Nanobody design against Hyphomicrobiales phosphoglycerate kinase

The target was phosphoglycerate kinase from Hyphomicrobiales, possibly a single domain of it: MAAAALTDCEVERRTVLVRASFENGVSASLATLAGTLARSGAKVAVIAGFGDPSDDINPALSLRRFVEPLAAATGVPVAFIAESVGCGAEAGLDKVGFGHIALLENLRFHSSRHRDARSFALKLSVLGDFFVDAGSPLNTPSAGTNGWQNHLRVLLPAPDLSAFTDIETECSEEV

The starting nanobody, numbered sequentially along its chain, was: QVQLVESGGGLVQPGRSLRLSCAASGYTFSSYRTAWYRQAPGKQRELVASILVKGDTYYADSVKGRFTISRDNGKNTVYLQMNSLKPEDTAVYYCNVGRGGYWGQGTQVTVSS

All structures here were computed, and every statement about binding rests on a predicted score for the interface rather than a measurement.

The first candidate carried L52F in CDR2 and G101Q in CDR3, and it ranked far lower than the starting design, which served as the template. The binder's Leu52 had rested against the target's Leu155, while Gly101 had only grazed the target's Phe98. Both edits added bulk, but the model could not place the candidate reliably, so there were no new contacts to show which caused the trouble. Neither was kept.

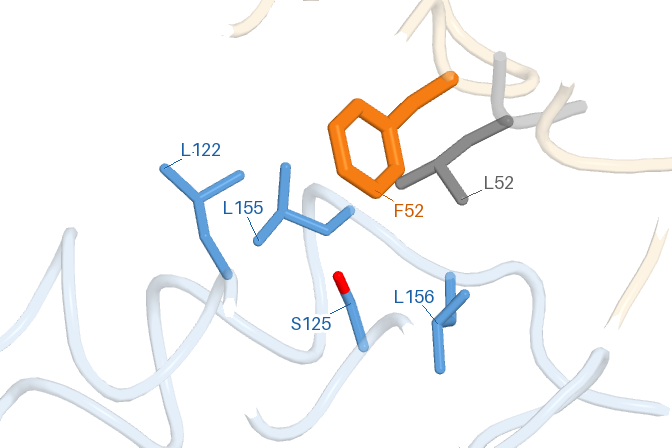
L52F beside target residues Leu122, Ser125, Leu155 and Leu156, with the old side chain in gray, the new one in orange and the target's residues in blue. These views use one predicted model apiece and draw its polar contacts as dashes; the description keeps to bonds found in a majority of the models.

With Y32Q in CDR1 and R99H in CDR3, predicted affinity was lower. Gln32 still lay against the target's Arg14, as the tyrosine had. The binder's Arg99 had hydrogen-bonded through its backbone to the target's Thr15 and Asp129, packed against Thr15, Glu90, Leu127 and Gly128, and formed salt bridges with Glu90 and Asp94. His99 kept only the packing on Leu127, and the binder's Val53 also left the target's Pro157. The loss of the network around position 99 was the likelier cause, though the edits were not separated.

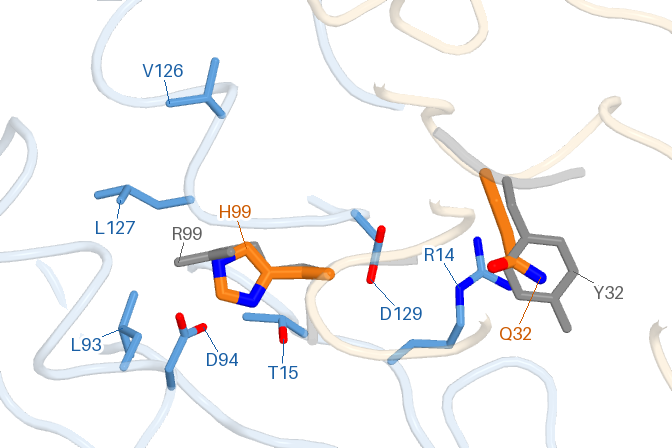
R99H and Y32Q, with target residues Arg14, Thr15, Leu93, Asp94, Val126, Leu127 and Asp129.

Two CDR1 edits, S31T and R33N, gave a candidate that was more likely to bind, by the model. Thr31 preserved the serine's backbone hydrogen bond to the target's Arg14. Arg33 had only brushed the target's Val126 and Asp129, and Asn33 lay just as lightly near Ser125, Gly128, Asp129 and Leu156. The binder's Val53 lost its contact with the target's Pro157. These contacts did not explain the gain, and neither edit could be credited alone. Both were carried forward in the new template.

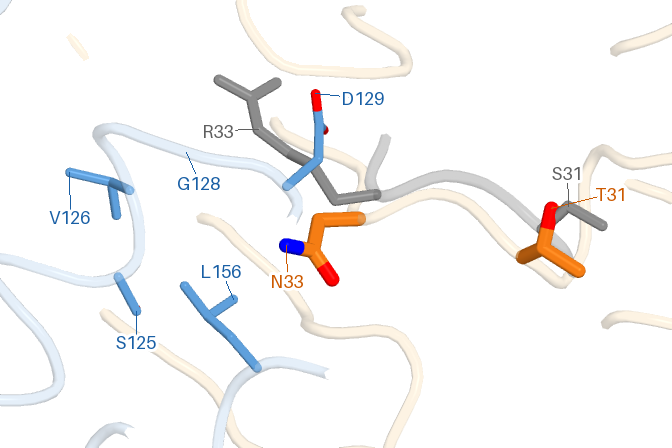
R33N and S31T, with target residues Ser125, Val126, Gly128, Asp129 and Leu156.

After S50G, a single edit in CDR2, computed binding went down. The serine had made only a glancing contact with the target's Val126, and the glycine made no lasting contact at all. The binder's Gly101 gained a backbone hydrogen bond to the target's Arg13, so the contacts offered little reason for the drop. Glycine may have loosened the start of CDR2 or left a small gap. The template kept Ser50.

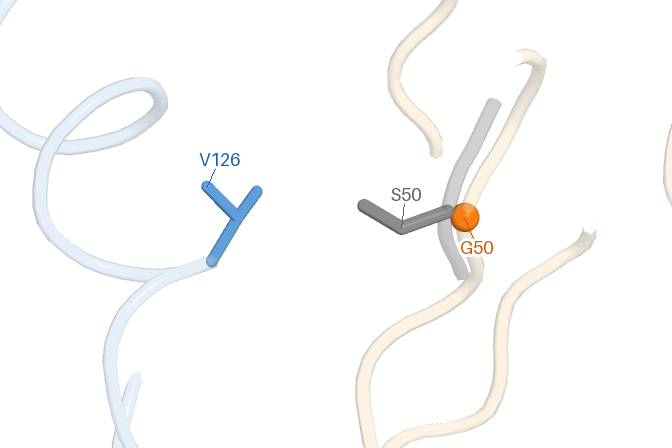
S50G, with the target's Val126.

Y32F and L52Y together made a candidate that was far inferior by the score. In the template, the binder's Tyr32 packed against the target's Arg14, and Leu52 sat on Ser125 and Leu155. The candidate had no dependable docked position. Removing a hydroxyl at 32 was a smaller chemical change than putting a phenol ring at 52, which suggested crowding at the latter site without establishing it. Both edits were dropped.

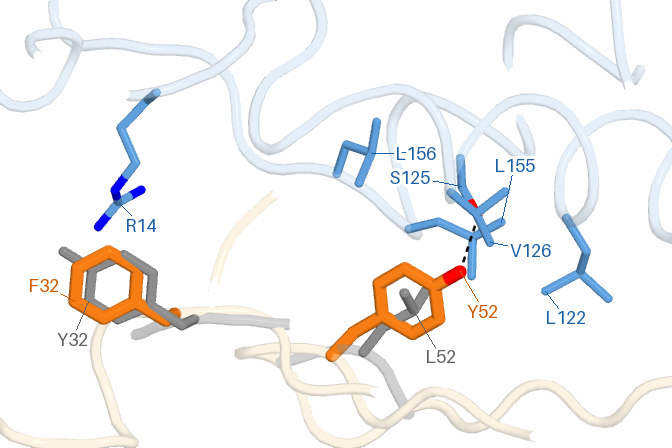
L52Y and Y32F, with target residues Arg14, Leu122, Ser125, Val126, Leu155 and Leu156.

The next candidate had R99I and G100I in CDR3, and its predicted affinity was much lower. The binder's Arg99 had provided backbone hydrogen bonds to the target's Thr15 and Asp129 and a salt bridge to Asp94, while Gly100 had lightly touched Phe98. No trustworthy complex emerged. Isoleucine has no polar side-chain group, and replacing glycine with it restricts the backbone, so either edit might have disturbed how the loop met the target. The template was unchanged.

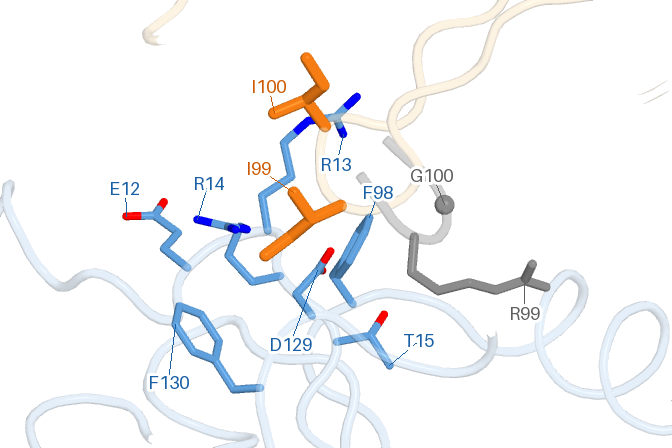
R99I and G100I laid onto the template's pose, with target residues Glu12, Arg13, Arg14, Thr15, Phe98, Asp129 and Phe130.

D56N in CDR2, paired with Y102V in CDR3, left the nanobody far less likely to bind, by the model. The binder's Asp56 had formed a salt bridge with the target's Arg118 and packed against Leu155, whereas Tyr102 had scarcely reached Arg13. Asparagine is close to aspartate in shape but has no charge, so the lost ion pair was a plausible cause. The predicted placement was too uncertain to confirm this or to clear Y102V, and neither edit was retained.

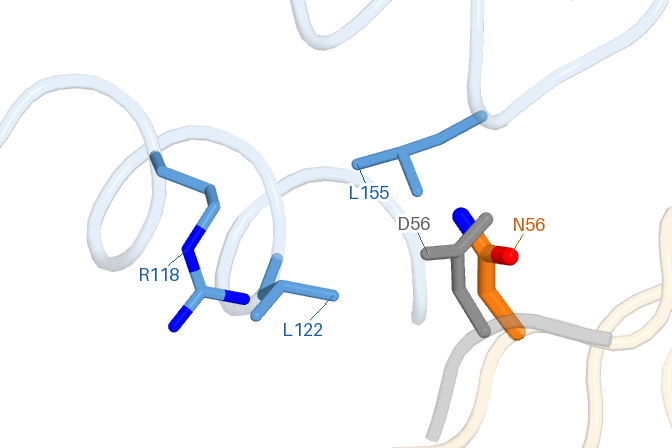
D56N, with target residues Arg118, Leu122 and Leu155.

A candidate combining Y32Q with Y58F in CDR2 ranked lower than the template. Gln32 again stayed against the target's Arg14, but the binder's neighbouring Thr31 lost its backbone hydrogen bond to that residue. Phe58 kept the tyrosine's packing on the target's Lys123 and added Val126, and the binder's Arg99 gained a hydrogen bond to the Val126 backbone. A weaker hold on Arg14 may have outweighed these additions, although the missing hydroxyl at 58 could also have mattered. Both tyrosines stayed.

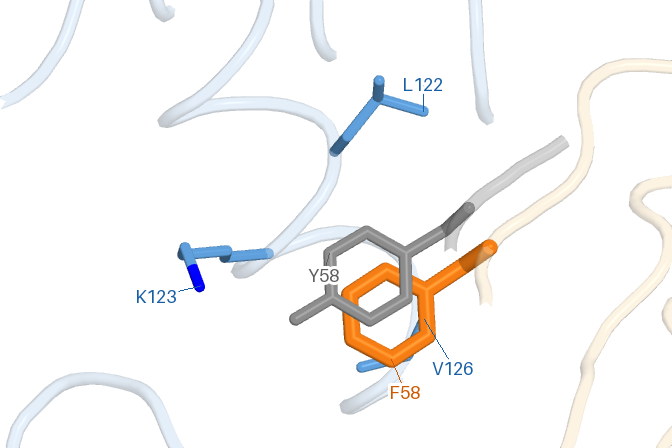
Y58F, with target residues Leu122, Lys123 and Val126.

When Y32W was combined with L52Q, computed binding fell. Trp32 still packed on the target's Arg14, while Gln52 traded the leucine's packing on Ser125 and Leu155 for a hydrogen bond to Ser125. The binder gained hydrogen bonds from Arg99 to the target's Val126 and from Gly101 to Arg13. It lost those from Thr31 to the target's Arg14 and from Arg99 to Thr15, along with the packing of Arg99 on Glu90. A polar contact may have been a poor substitute for covering Leu155, but Y32W could have contributed too. The candidate was set aside.

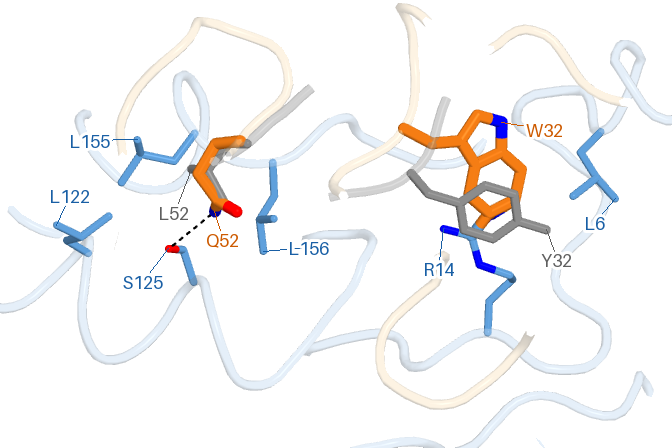
L52Q and Y32W, with target residues Leu6, Arg14, Leu122, Ser125, Leu155 and Leu156.

D56F and R99Y replaced two charged residues with aromatic ones, and the result was inferior by the score. Phe56 packed on the target's Val154 and Leu155 but could not form the salt bridge to Arg118. Tyr99 lay on the target's Val126 and Gly128, without the arginine's hydrogen bonds or its salt bridge to Asp94. The binder's Leu47 picked up the target's Glu90, and Gly101 and Tyr102 engaged Arg13. These additions apparently did not repay the lost polar contacts, and the template stood.

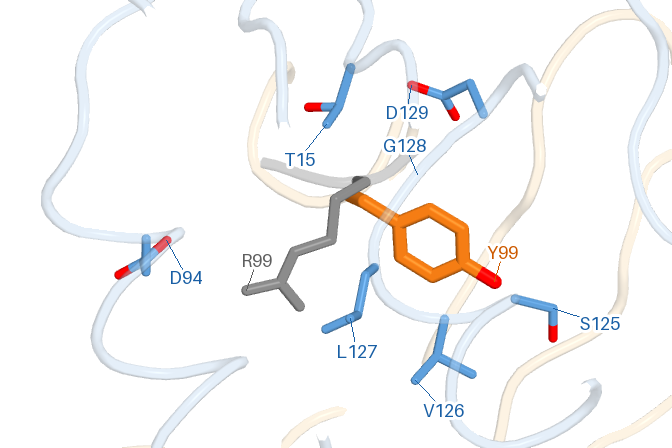
R99Y, with target residues Thr15, Asp94, Ser125, Val126, Leu127, Gly128 and Asp129.

With L52G and D56L, both in CDR2, predicted affinity dropped sharply. The binder's Leu52 and Asp56 had both rested on the target's Leu155, with Asp56 also paired to Arg118. The edits removed one side chain and the other's charge, and the model found no convincing way to dock the candidate. Losing two neighbouring anchors at once was a reasonable explanation, and neither edit went forward.

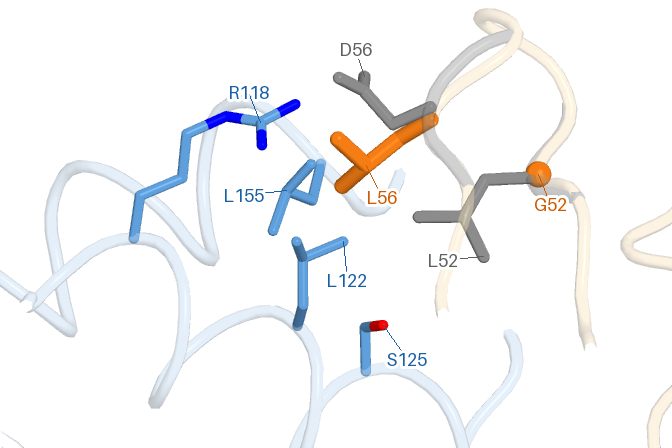
D56L and L52G laid onto the template's pose, with target residues Arg118, Leu122, Ser125 and Leu155.

L52F on its own ranked lower than the template. The phenylalanine packed against the target's Leu122, Ser125 and Leu156, but it gave up the leucine's contact with Leu155. Because the edit was isolated, this was direct evidence that the model preferred leucine here. The site seemed to reward a close fit against the target's Leu155 more than extra hydrophobic surface, and Leu52 remained.

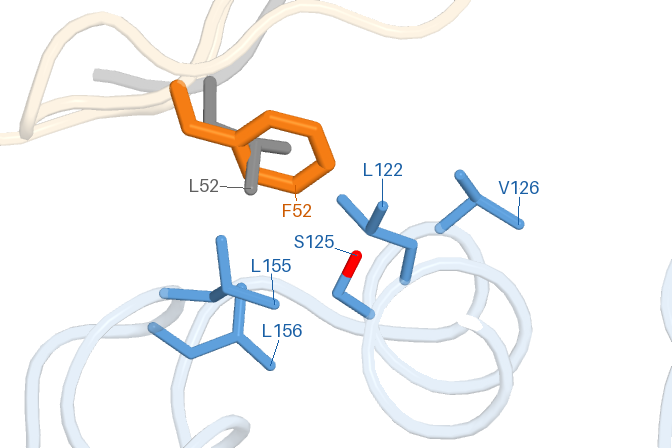
L52F, with target residues Leu122, Ser125, Val126, Leu155 and Leu156.

K54Y, also alone and in CDR2, raised predicted affinity. The lysine had hydrogen-bonded to the backbone of the target's Val154, and the tyrosine instead packed against Pro157. Aromatic rings often stack well on proline, and that contact was probably worth more than a hydrogen bond from a flexible lysine. This candidate became the template.

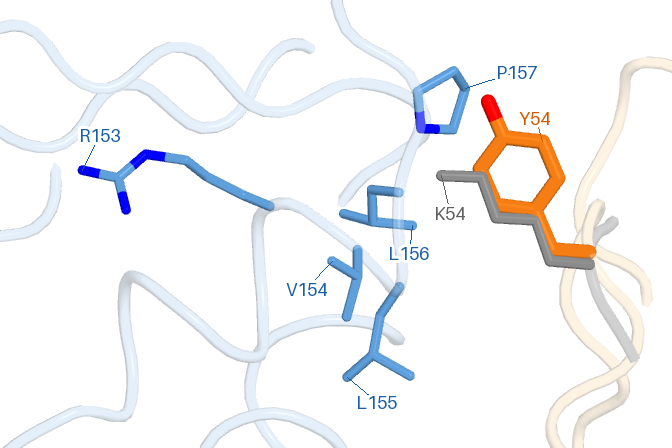
K54Y, with target residues Arg153, Val154, Leu155, Leu156 and Pro157.

T57I in CDR2 and R99T in CDR3 produced a candidate that was superior by the score. Position 57 only grazed the target's Leu122, before and after. Thr99 gave up the arginine's salt bridges to the target's Glu90 and Asp94, yet kept the backbone hydrogen bonds to Thr15 and Asp129 and the packing on Thr15, Leu127 and Gly128. It also added hydrogen bonds to Asp129 and the Gly128 backbone.

In the binder's framework, Arg45 now formed a salt bridge with the target's Asp94, and Leu47 packed on Glu90. The binder's Val53 returned to the target's Pro157, while Tyr37 lost a hydrogen bond to Glu90 and Tyr58 left Lys123. Unlike histidine or tyrosine, threonine had preserved the backbone bonds at 99, which may explain the different result, though a contribution from T57I could not be excluded. Both edits entered the template.

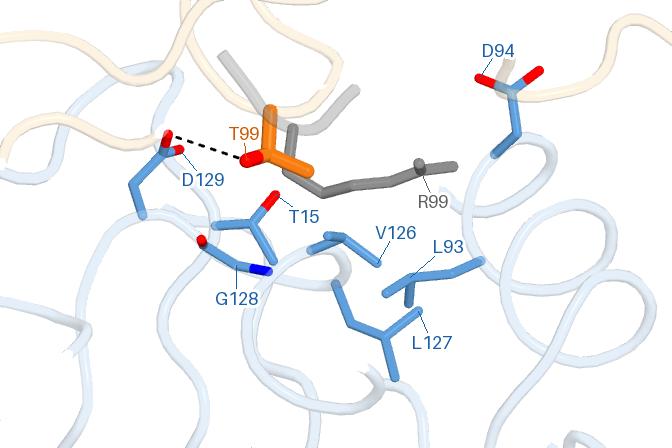
R99T, with target residues Thr15, Leu93, Asp94, Val126, Leu127, Gly128 and Asp129.

A candidate with L52V and G100F was less likely to bind, by the model. The shorter Val52 only skimmed the target's Leu122, Ser125, Leu155 and Leu156, losing the leucine's firm contact with Leu155. Phe100 packed on the target's Glu90, Leu93 and Asp94, where glycine had merely brushed Phe98. The new packing either failed to offset the loss at 52 or carried its own cost beside two acidic residues. Neither edit was adopted.

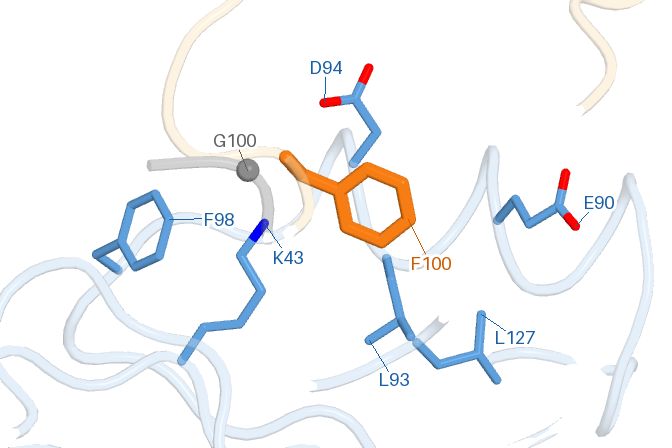
G100F, with target residues Lys43, Glu90, Leu93, Asp94, Phe98 and Leu127.

The best design overall carried S31T, R33N, K54Y, T57I and R99T. It ranked far higher than the starting nanobody, and its interface was predicted with confidence. Its sequence was: QVQLVESGGGLVQPGRSLRLSCAASGYTFSTYNTAWYRQAPGKQRELVASILVYGDIYYADSVKGRFTISRDNGKNTVYLQMNSLKPEDTAVYYCNVGTGGYWGQGTQVTVSS

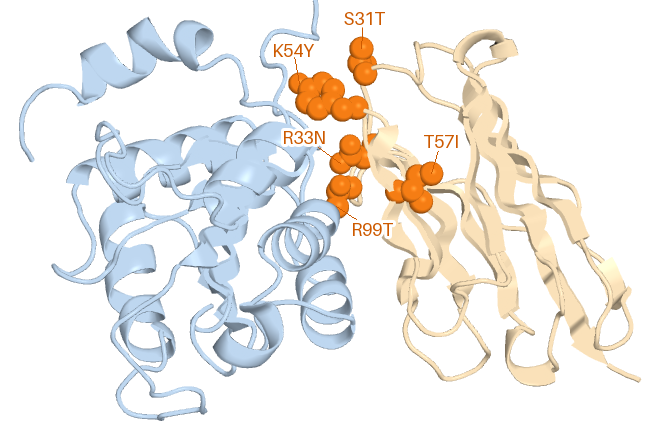
The whole final complex, with the target in pale blue, the binder in pale orange and the side chains that differ from the start as orange spheres.

The predictions favored a binder whose CDR2 covered the target's Leu155 and Pro157, using leucine at 52, valine at 53 and an aromatic ring at 54, with an acidic residue at 56 facing the target's Arg118. In CDR3, they favored a residue at 99 that kept its backbone bonded to the target's Thr15 and Asp129. Arginine did so, but the best design used a small, polar threonine and left the target's Asp94 to the binder's Arg45. Around these anchors, the binder's Tyr32 lay on the target's Arg14, Asn33 bonded to the Gly128 backbone, Leu47 and Tyr58 covered Val126, and Gly101 and Tyr102 met Arg13.

The predictions argued against glycine at binder position 50 and against replacing Leu52, where larger, smaller and polar substitutes all appeared in lower-ranked candidates. Removing the charge at 56, replacing Tyr32, putting histidine, isoleucine or tyrosine at 99, and adding bulk at 100 or 101 also accompanied lower computed binding, though only in paired edits, so those cautions were less certain.